Interviewer: We start with a nanobody of 120 residues against an esterase from Bacillales, with both chains numbered sequentially rather than by an antibody scheme.

The target sequence is: MPTLVCFGDSNTADSYDANGTPRLTPRIADSLNGWKVINAGISGETTRDALARIKKDVADYYPSLVTVLFGSNDSARNRDVSLEEYEKNLRLIVEQLSPEKTILISPPPVVEAAQINNRDNATLAKYAQIVQKVARETGSHFIDLFTEMKDLPDYSELLVEDGLHISEQGYVFLSHIITAKIKSIQEVN

The starting nanobody is: QVQLQESGGGLVQAGGSLRLSCAASGSSSSIDVMGWYRQAPGKEREFVAGIVFDGITMYADSVKGRFTISRDNDTVYLQMNSLKPEDTAVYYCAARNLRLGPDTERLVYWGQGTQVTVSS

In silico complex, binder last:
């Protein structure tokens, strides 16, 4: 049975919200018949935090594929992860997991009105570009969540009121794009 | 190569209803986003309604509560109620897939358009 590990921060963490509504990993599991899906999300984490736990929380499961979704915290003005460190950390993550097993996901855009002092989309776009660069140069798989959401007419429907965390509809969107990517990888193998 | 065929346009009096449909054919895999845009004479093409996969719907503010988008496989529908003269436009069906790779080009497919005319 192939294993997917979903590696990320608060947008990955927890299987269900406070009302019992599925978040990311139960939705993927329902769509990926015959896969074991492991949630390796921890709220508040940056790529620096990710490196500290990658062996225990990801590699030691011997996953077939890993989604890597970090950047919302790295890019925050109150955190100390520059573009240069972000790139270095992502390359180290890919090195430890192997490019062919790694699906790098760019961070989602925010609703700036709720995030002006801490996050903005011009900065997040630069972090998203780093994800794309690393994926291209290492041969990792890539999902451009930032661009795919920005290209929707109203991506705010995919976020909750804080303009940062993913809504129920946002998890429908994210789980579907991850599932579609995994199926496309299987067709090429 | 995706081809889009619209139907259902026409002339209707203000307050009336029309139902547009758009069938996609050709490459059948992974049409992820379908929707409707419209263009009135002398104006830019504007978003009307969209559906992502088969369940996430989005609407322009000007049509919320009056228009309903739905999807059945590769056919998308737009139910237009309480039509106003300002809804008069050529309505275009659009379709695209999600970009799944770092070098994947975004491709948007467009229909030829169907005229909707709302008389006062």

How does it sit?

Designer: All structures and binding effects here come from computation, with nothing measured. The nanobody covers a largely helical surface. Its CDR2 residues Val52, Phe53 and Ile56 gather around the target's Phe173, while its Phe47 and Met58 rest on the target's Pro153 loop. In CDR3, Leu98 lies against the target's Glu148 and Ile177, and Pro102 against its Arg136 and Phe142. The binder's Arg96, Asp103 and Arg106 form salt bridges with the target's Glu148, Arg136 and Asp151, respectively.

Interviewer: What does the first candidate, R99K in CDR3, do?

Designer: R99K is expected to help, and it becomes the template, the design that later substitutions build on. Lysine keeps both the positive charge and the backbone hydrogen bond to the target's Glu148. Elsewhere, the binder's Phe53 moves from the target's Phe173 to Ile177. The contacts offer no clear reason for the gain.

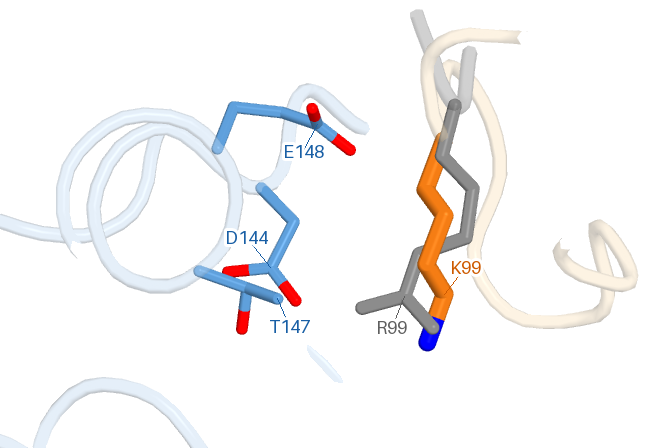
R99K beside the target's Asp144, Thr147 and Glu148, with the old side chain gray, the new one orange and target residues blue. Here and below, any dashes link polar atoms that lie close in one sampled model; some don't hold up in repeat predictions, and the text doesn't count them.

Interviewer: And R106S, further along CDR3?

Designer: R106S is predicted to be neutral, so the template stays. Arginine pairs with the target's Glu148 and Asp151, whereas serine makes no lasting contact. New packing elsewhere, including the binder's Leu98 on the target's Phe173, may compensate.

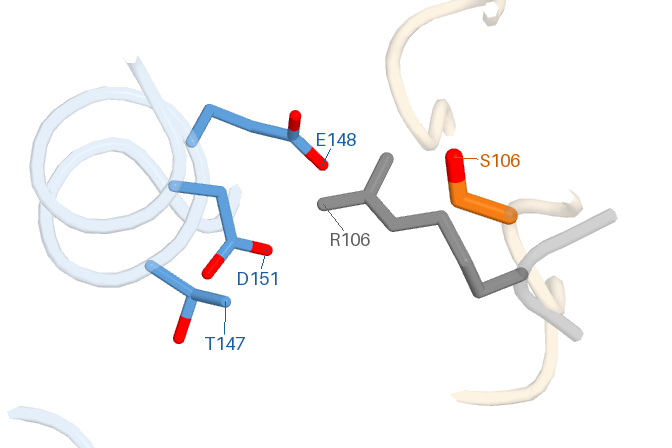
R106S with the target's Thr147, Glu148 and Asp151.

Interviewer: What about R96K, also in CDR3?

Designer: The calculation disfavors R96K, and it is dropped. The salt bridge to the target's Glu148 gives way to a hydrogen bond with the backbone of its Asp151. Lysine keeps the charge, but evidently does not reproduce arginine's geometry.

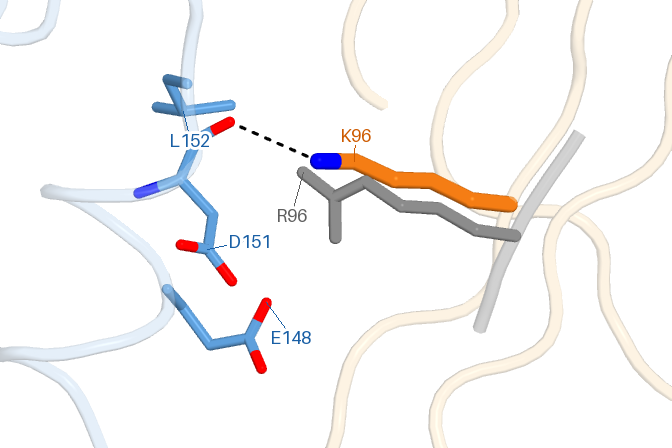
R96K with the target's Glu148, Asp151 and Leu152.

Interviewer: How does V52L fare in CDR2?

Designer: V52L is expected to make little difference, and valine stays. Leucine still meets the target's Phe173 and also reaches its Leu152. This nonpolar spot seems to have room for a larger side chain without rewarding it.

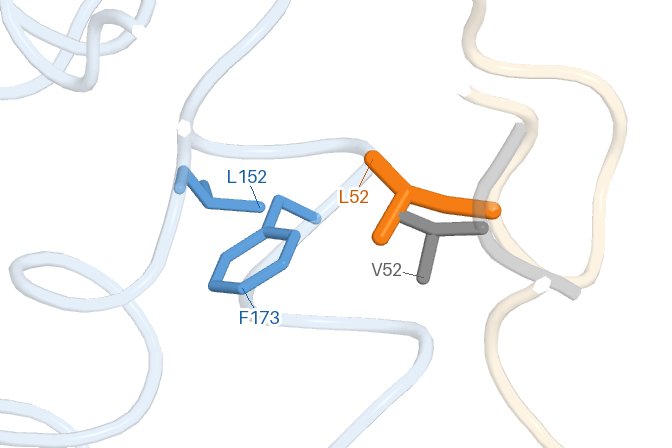
V52L with the target's Leu152 and Phe173.

Interviewer: What happens with R106I?

Designer: R106I is predicted to be strongly deleterious. Isoleucine only grazes the target's Glu148, and the salt bridges are gone. Serine loses them too without penalty, so the trouble may be a branched, nonpolar group beside the target's acidic residues.

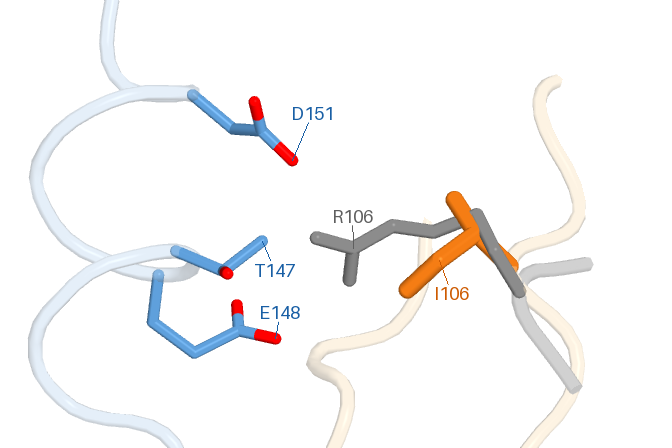
R106I with the target's Thr147, Glu148 and Asp151.

Interviewer: And L98E, in CDR3?

Designer: L98E is expected to hurt. Leucine rests on the target's Glu148 and Ile177. With glutamate, the nanobody adopts a different pose, in which the new residue hydrogen-bonds to the target's Asn118 and pairs with its Arg119. A negative charge probably fits poorly in the original, partly acidic and partly nonpolar site.

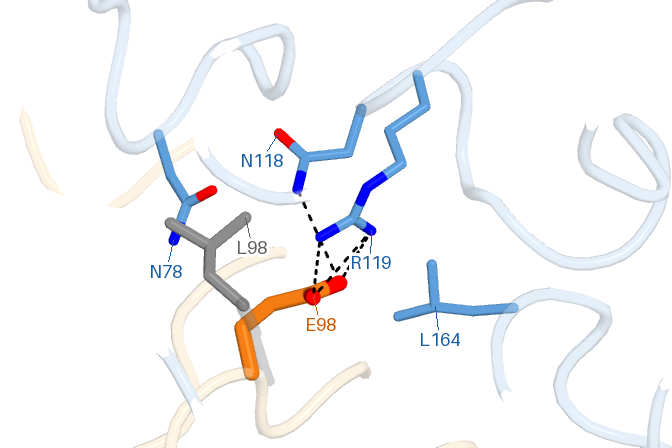
L98E with the target's Asn78, Asn118, Arg119 and Leu164, the old binder laid onto the new pose.

Interviewer: How about R106K?

Designer: R106K is disfavored by the calculation. Lysine keeps the salt bridge to the target's Asp151 but loses Glu148, which arginine's broad guanidinium group also reaches. The contacts do not explain why it fares worse than serine.

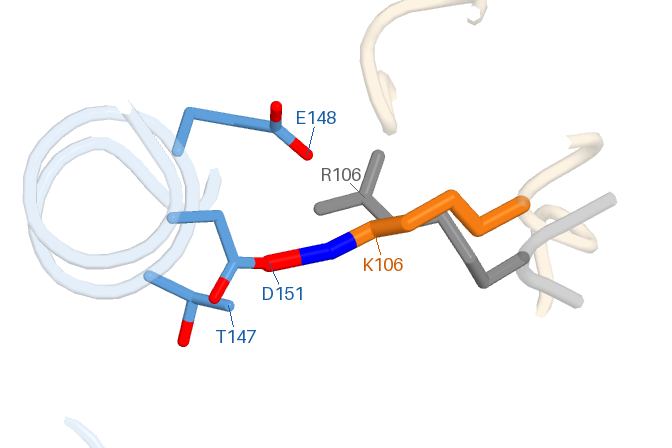
R106K with the target's Thr147, Glu148 and Asp151.

Interviewer: What comes of I56E/G101D/P102A/D103E, spanning CDR2 and CDR3?

Designer: The set is expected to hurt badly, and no reliable pose emerges. In the template, Ile56 covers the target's Val172, Phe173 and His176. Gly101 brushes the target's Phe142, Pro102 sits against its Ala135, Arg136 and Phe142, and Asp103 pairs with its Arg136. Putting acids against nonpolar surface is a plausible cause, but no single substitution can be blamed.

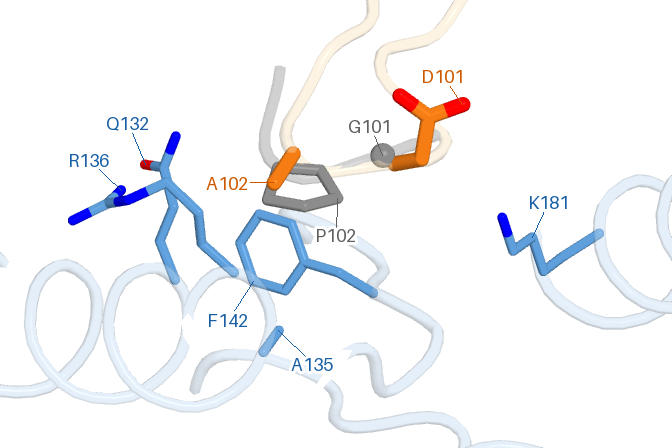
P102A and G101D with the target's Gln132, Ala135, Arg136, Phe142 and Lys181.

Interviewer: And R96H/L98R/P102Y/R106Y, all within CDR3?

Designer: This candidate is predicted to be strongly deleterious. The pose shifts, and the binder's His96, Arg98 and Tyr106 cluster at the target's Asp151, with only Arg98 forming a salt bridge. Tyr102 leaves proline's site for the target's Ala180 and Ser184. The loop also loses its backbone bonds to the target's Glu148 and Lys181 and its pairing with Arg136, which the new contacts apparently cannot replace.

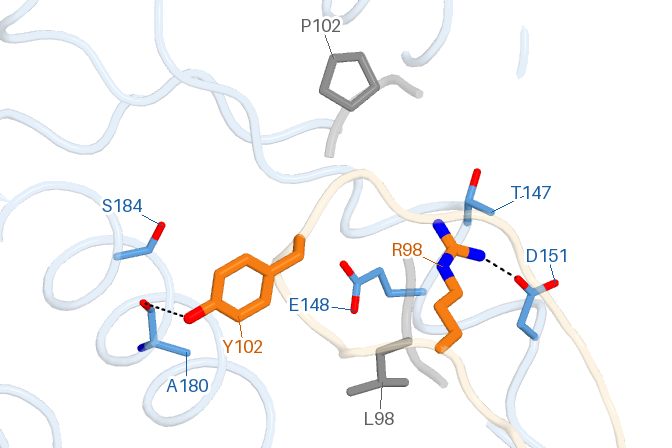
P102Y and L98R with the target's Thr147, Glu148, Asp151, Ala180 and Ser184, the old binder laid onto the new pose.

Interviewer: What does L100G do in that loop?

Designer: The calculation is indifferent to L100G, so leucine is retained. Its backbone hydrogen bond to the target's Lys181 fades to a faint touch with glycine. That bond and the leucine side chain both seem dispensable in this template.

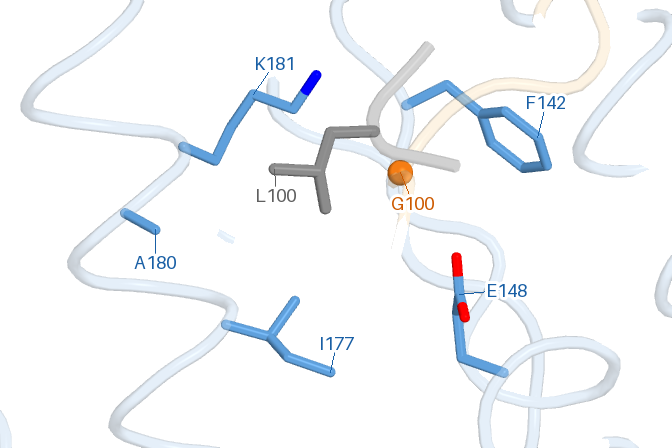
L100G with the target's Phe142, Glu148, Ile177, Ala180 and Lys181.

Interviewer: Back in CDR2, what about V52K?

Designer: V52K is heavily disfavored, with no dependable pose predicted. Valine and leucine both lie against the target's Phe173. Lysine would probably bury a charge there without a partner.

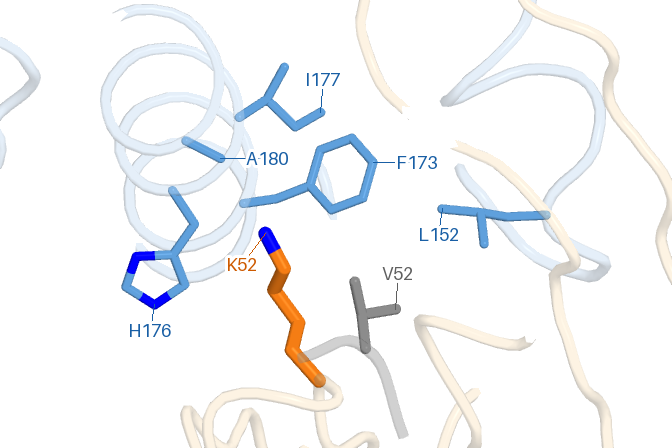
V52K with the target's Leu152, Phe173, His176, Ile177 and Ala180.

Interviewer: And I56T?

Designer: I56T is expected to hurt considerably. Isoleucine covers the target's Val172, Phe173 and His176, while threonine merely skims its Gln169 and Val172. Threonine is also branched, but it is smaller and polar, which suggests this helix face needs nonpolar bulk.

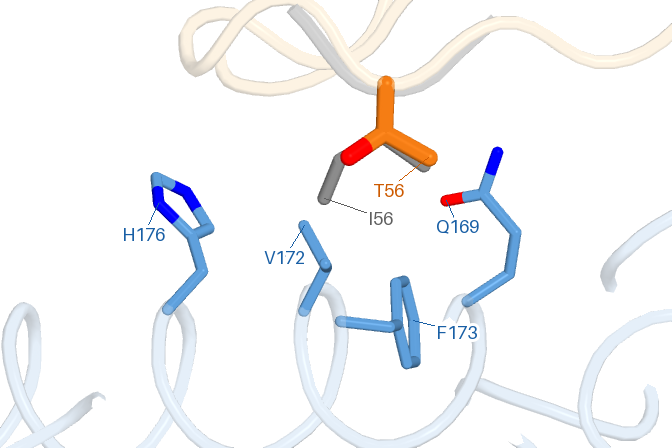
I56T with the target's Gln169, Val172, Phe173 and His176.

Interviewer: How does R96Y turn out?

Designer: R96Y is predicted to be beneficial and becomes the template, alongside R99K. Tyrosine trades the salt bridge with the target's Glu148 for a hydrogen bond to the backbone of its Asp151. Lysine makes that trade and fares worse, so the bond alone cannot be the reason. The rigid, uncharged ring may seat the loop better, as the binder's Leu98 and Phe53 now settle on the target's Phe173.

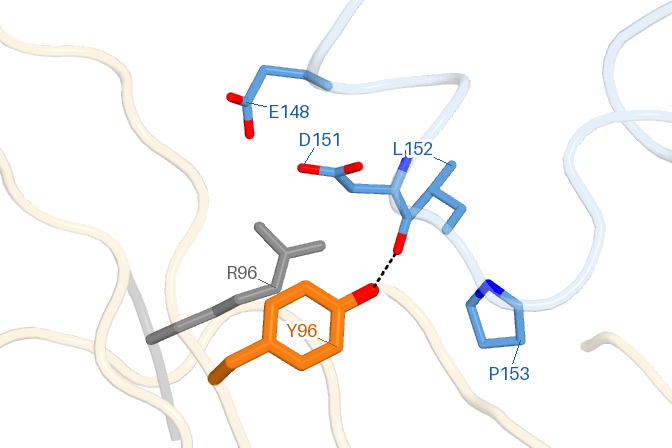
R96Y with the target's Glu148, Asp151, Leu152 and Pro153.

Interviewer: What about I31F/K99R/P102L/T104V?

Designer: The calculation favors this set, and it becomes the template. The restored Arg99 keeps the backbone bond to the target's Glu148 and adds salt bridges to Glu148 and Asp151. Pro102 hardly reaches the target's Lys181 in the preceding template, whereas Leu102 nestles against its Gln132, Ala135, Arg136 and Phe142. The binder's Asp103 also regains the target's Arg136. Positions 31, in CDR1, and 104, in CDR3, make no persistent contact before or after. The changes at 99 and 102 look the likeliest contributors, but neither is isolated here.

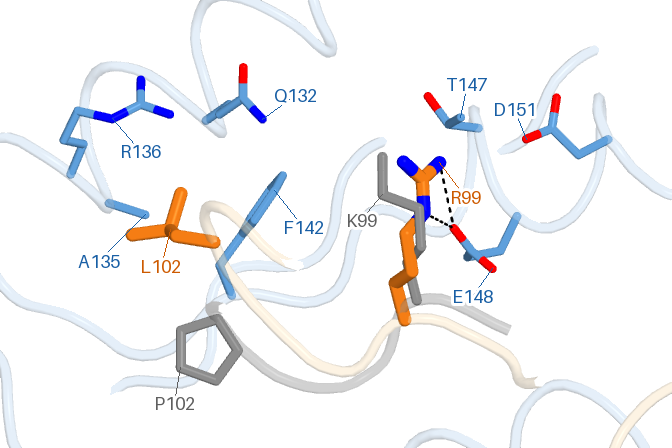
K99R and P102L with the target's Gln132, Ala135, Arg136, Phe142, Thr147, Glu148 and Asp151.

Interviewer: What does L98D do on this template?

Designer: L98D is predicted to be highly deleterious, leaving no trustworthy pose. Leucine here lies on the target's Phe173 and Ile177. As with glutamate, the likely problem is an acid replacing a group that covers nonpolar surface.

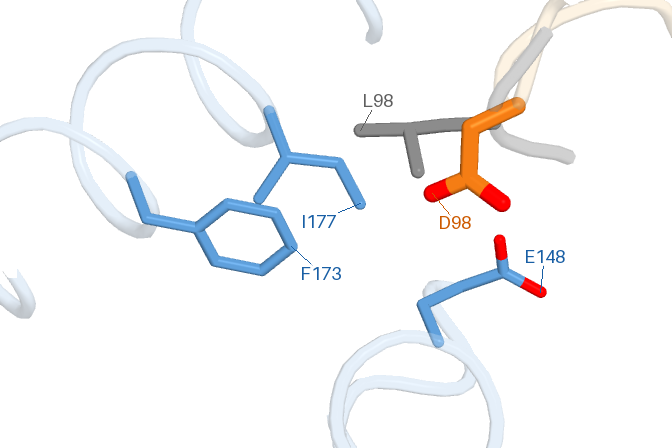
L98D with the target's Glu148, Phe173 and Ile177, the variant laid onto the earlier design's pose.

Interviewer: And I56N?

Designer: The calculation strongly disfavors I56N. Isoleucine spans the target's Gln169, Val172 and Phe173, but asparagine scarcely reaches Val172. The pose shifts, with the binder's Val52 and Phe53 leaving the target's Phe173 and its Phe47 leaving Pro153. Ile56 seems to steady this whole side of the interface.

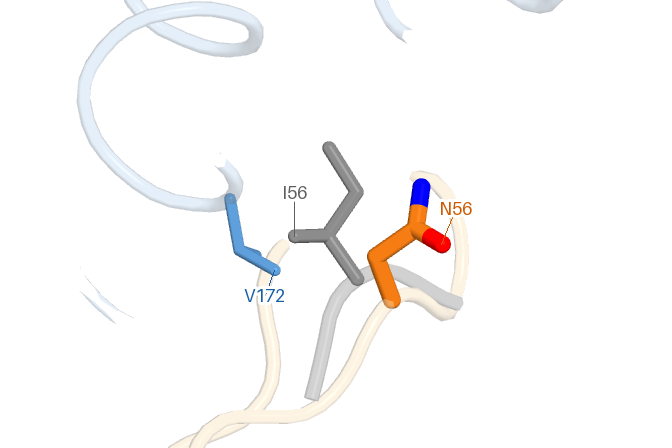
I56N with the target's Val172, the old binder laid onto the new pose.

Interviewer: What happens with I56V/L98A/R99K/L102M?

Designer: Together they are expected to hurt greatly, and the template stays. Val56 keeps the target's Val172 and Phe173 but loses its Gln169. Ala98 and Met102 hold no steady contact where the leucines do, and Lys99 only grazes the target's Glu148. The loop seems to loosen, though the blame cannot be divided. R99K alone is favored in the starting design, so its effect may depend on its neighbors.

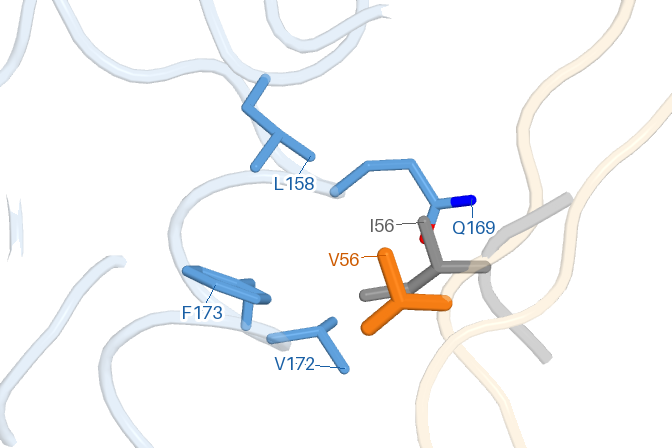
I56V with the target's Leu158, Gln169, Val172 and Phe173.

Interviewer: Which design comes out best overall?

Designer: The one carrying I31F/R96Y/P102L/T104V relative to the start, with position 99 back at arginine. The calculation strongly favors it over the starting nanobody and models its interface with confidence, including a salt bridge from framework Lys64 to the target's Glu157.

Its sequence is: QVQLQESGGGLVQAGGSLRLSCAASGSSSSFDVMGWYRQAPGKEREFVAGIVFDGITMYADSVKGRFTISRDNDTVYLQMNSLKPEDTAVYYCAAYNLRLGLDVERLVYWGQGTQVTVSS

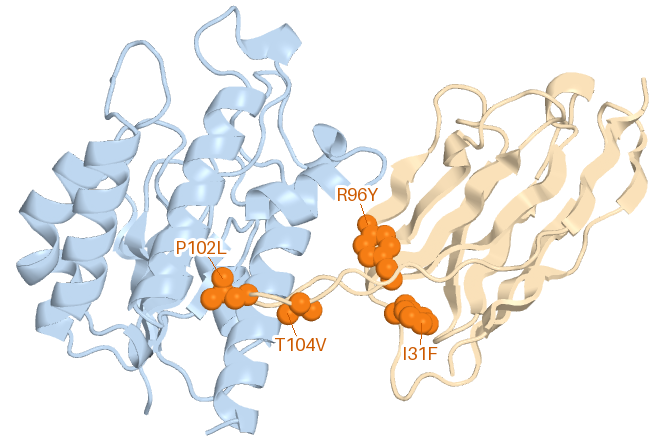
The whole final complex, with the target pale blue, the binder pale orange and side chains that differ from the start as orange spheres.

Interviewer: What does this target want from a binder?

Designer: The predictions favor nonpolar cover for the target's Val172, Phe173 and Ile177. On the binder, that means isoleucine at 56, leucine at 98 and valine or leucine at 52, with Phe53 alongside. At the target's acidic Glu148 and Asp151, they favor tyrosine at binder position 96, and the best design uses arginine at 99 and 106. It also sets Leu102 against the target's Ala135 and Phe142 and pairs Asp103 with its Arg136, although the support for Leu102 comes only from combined substitutions.

The predictions argue against polar residues at binder position 56, acids at 98, lysine at 52, 96 or 106, and isoleucine at 106. They tolerate glycine at 100 and serine at 106, at least in an earlier template. Above all, they favor keeping the nonpolar packing around the target's Phe173, while individual salt bridges can sometimes be given up.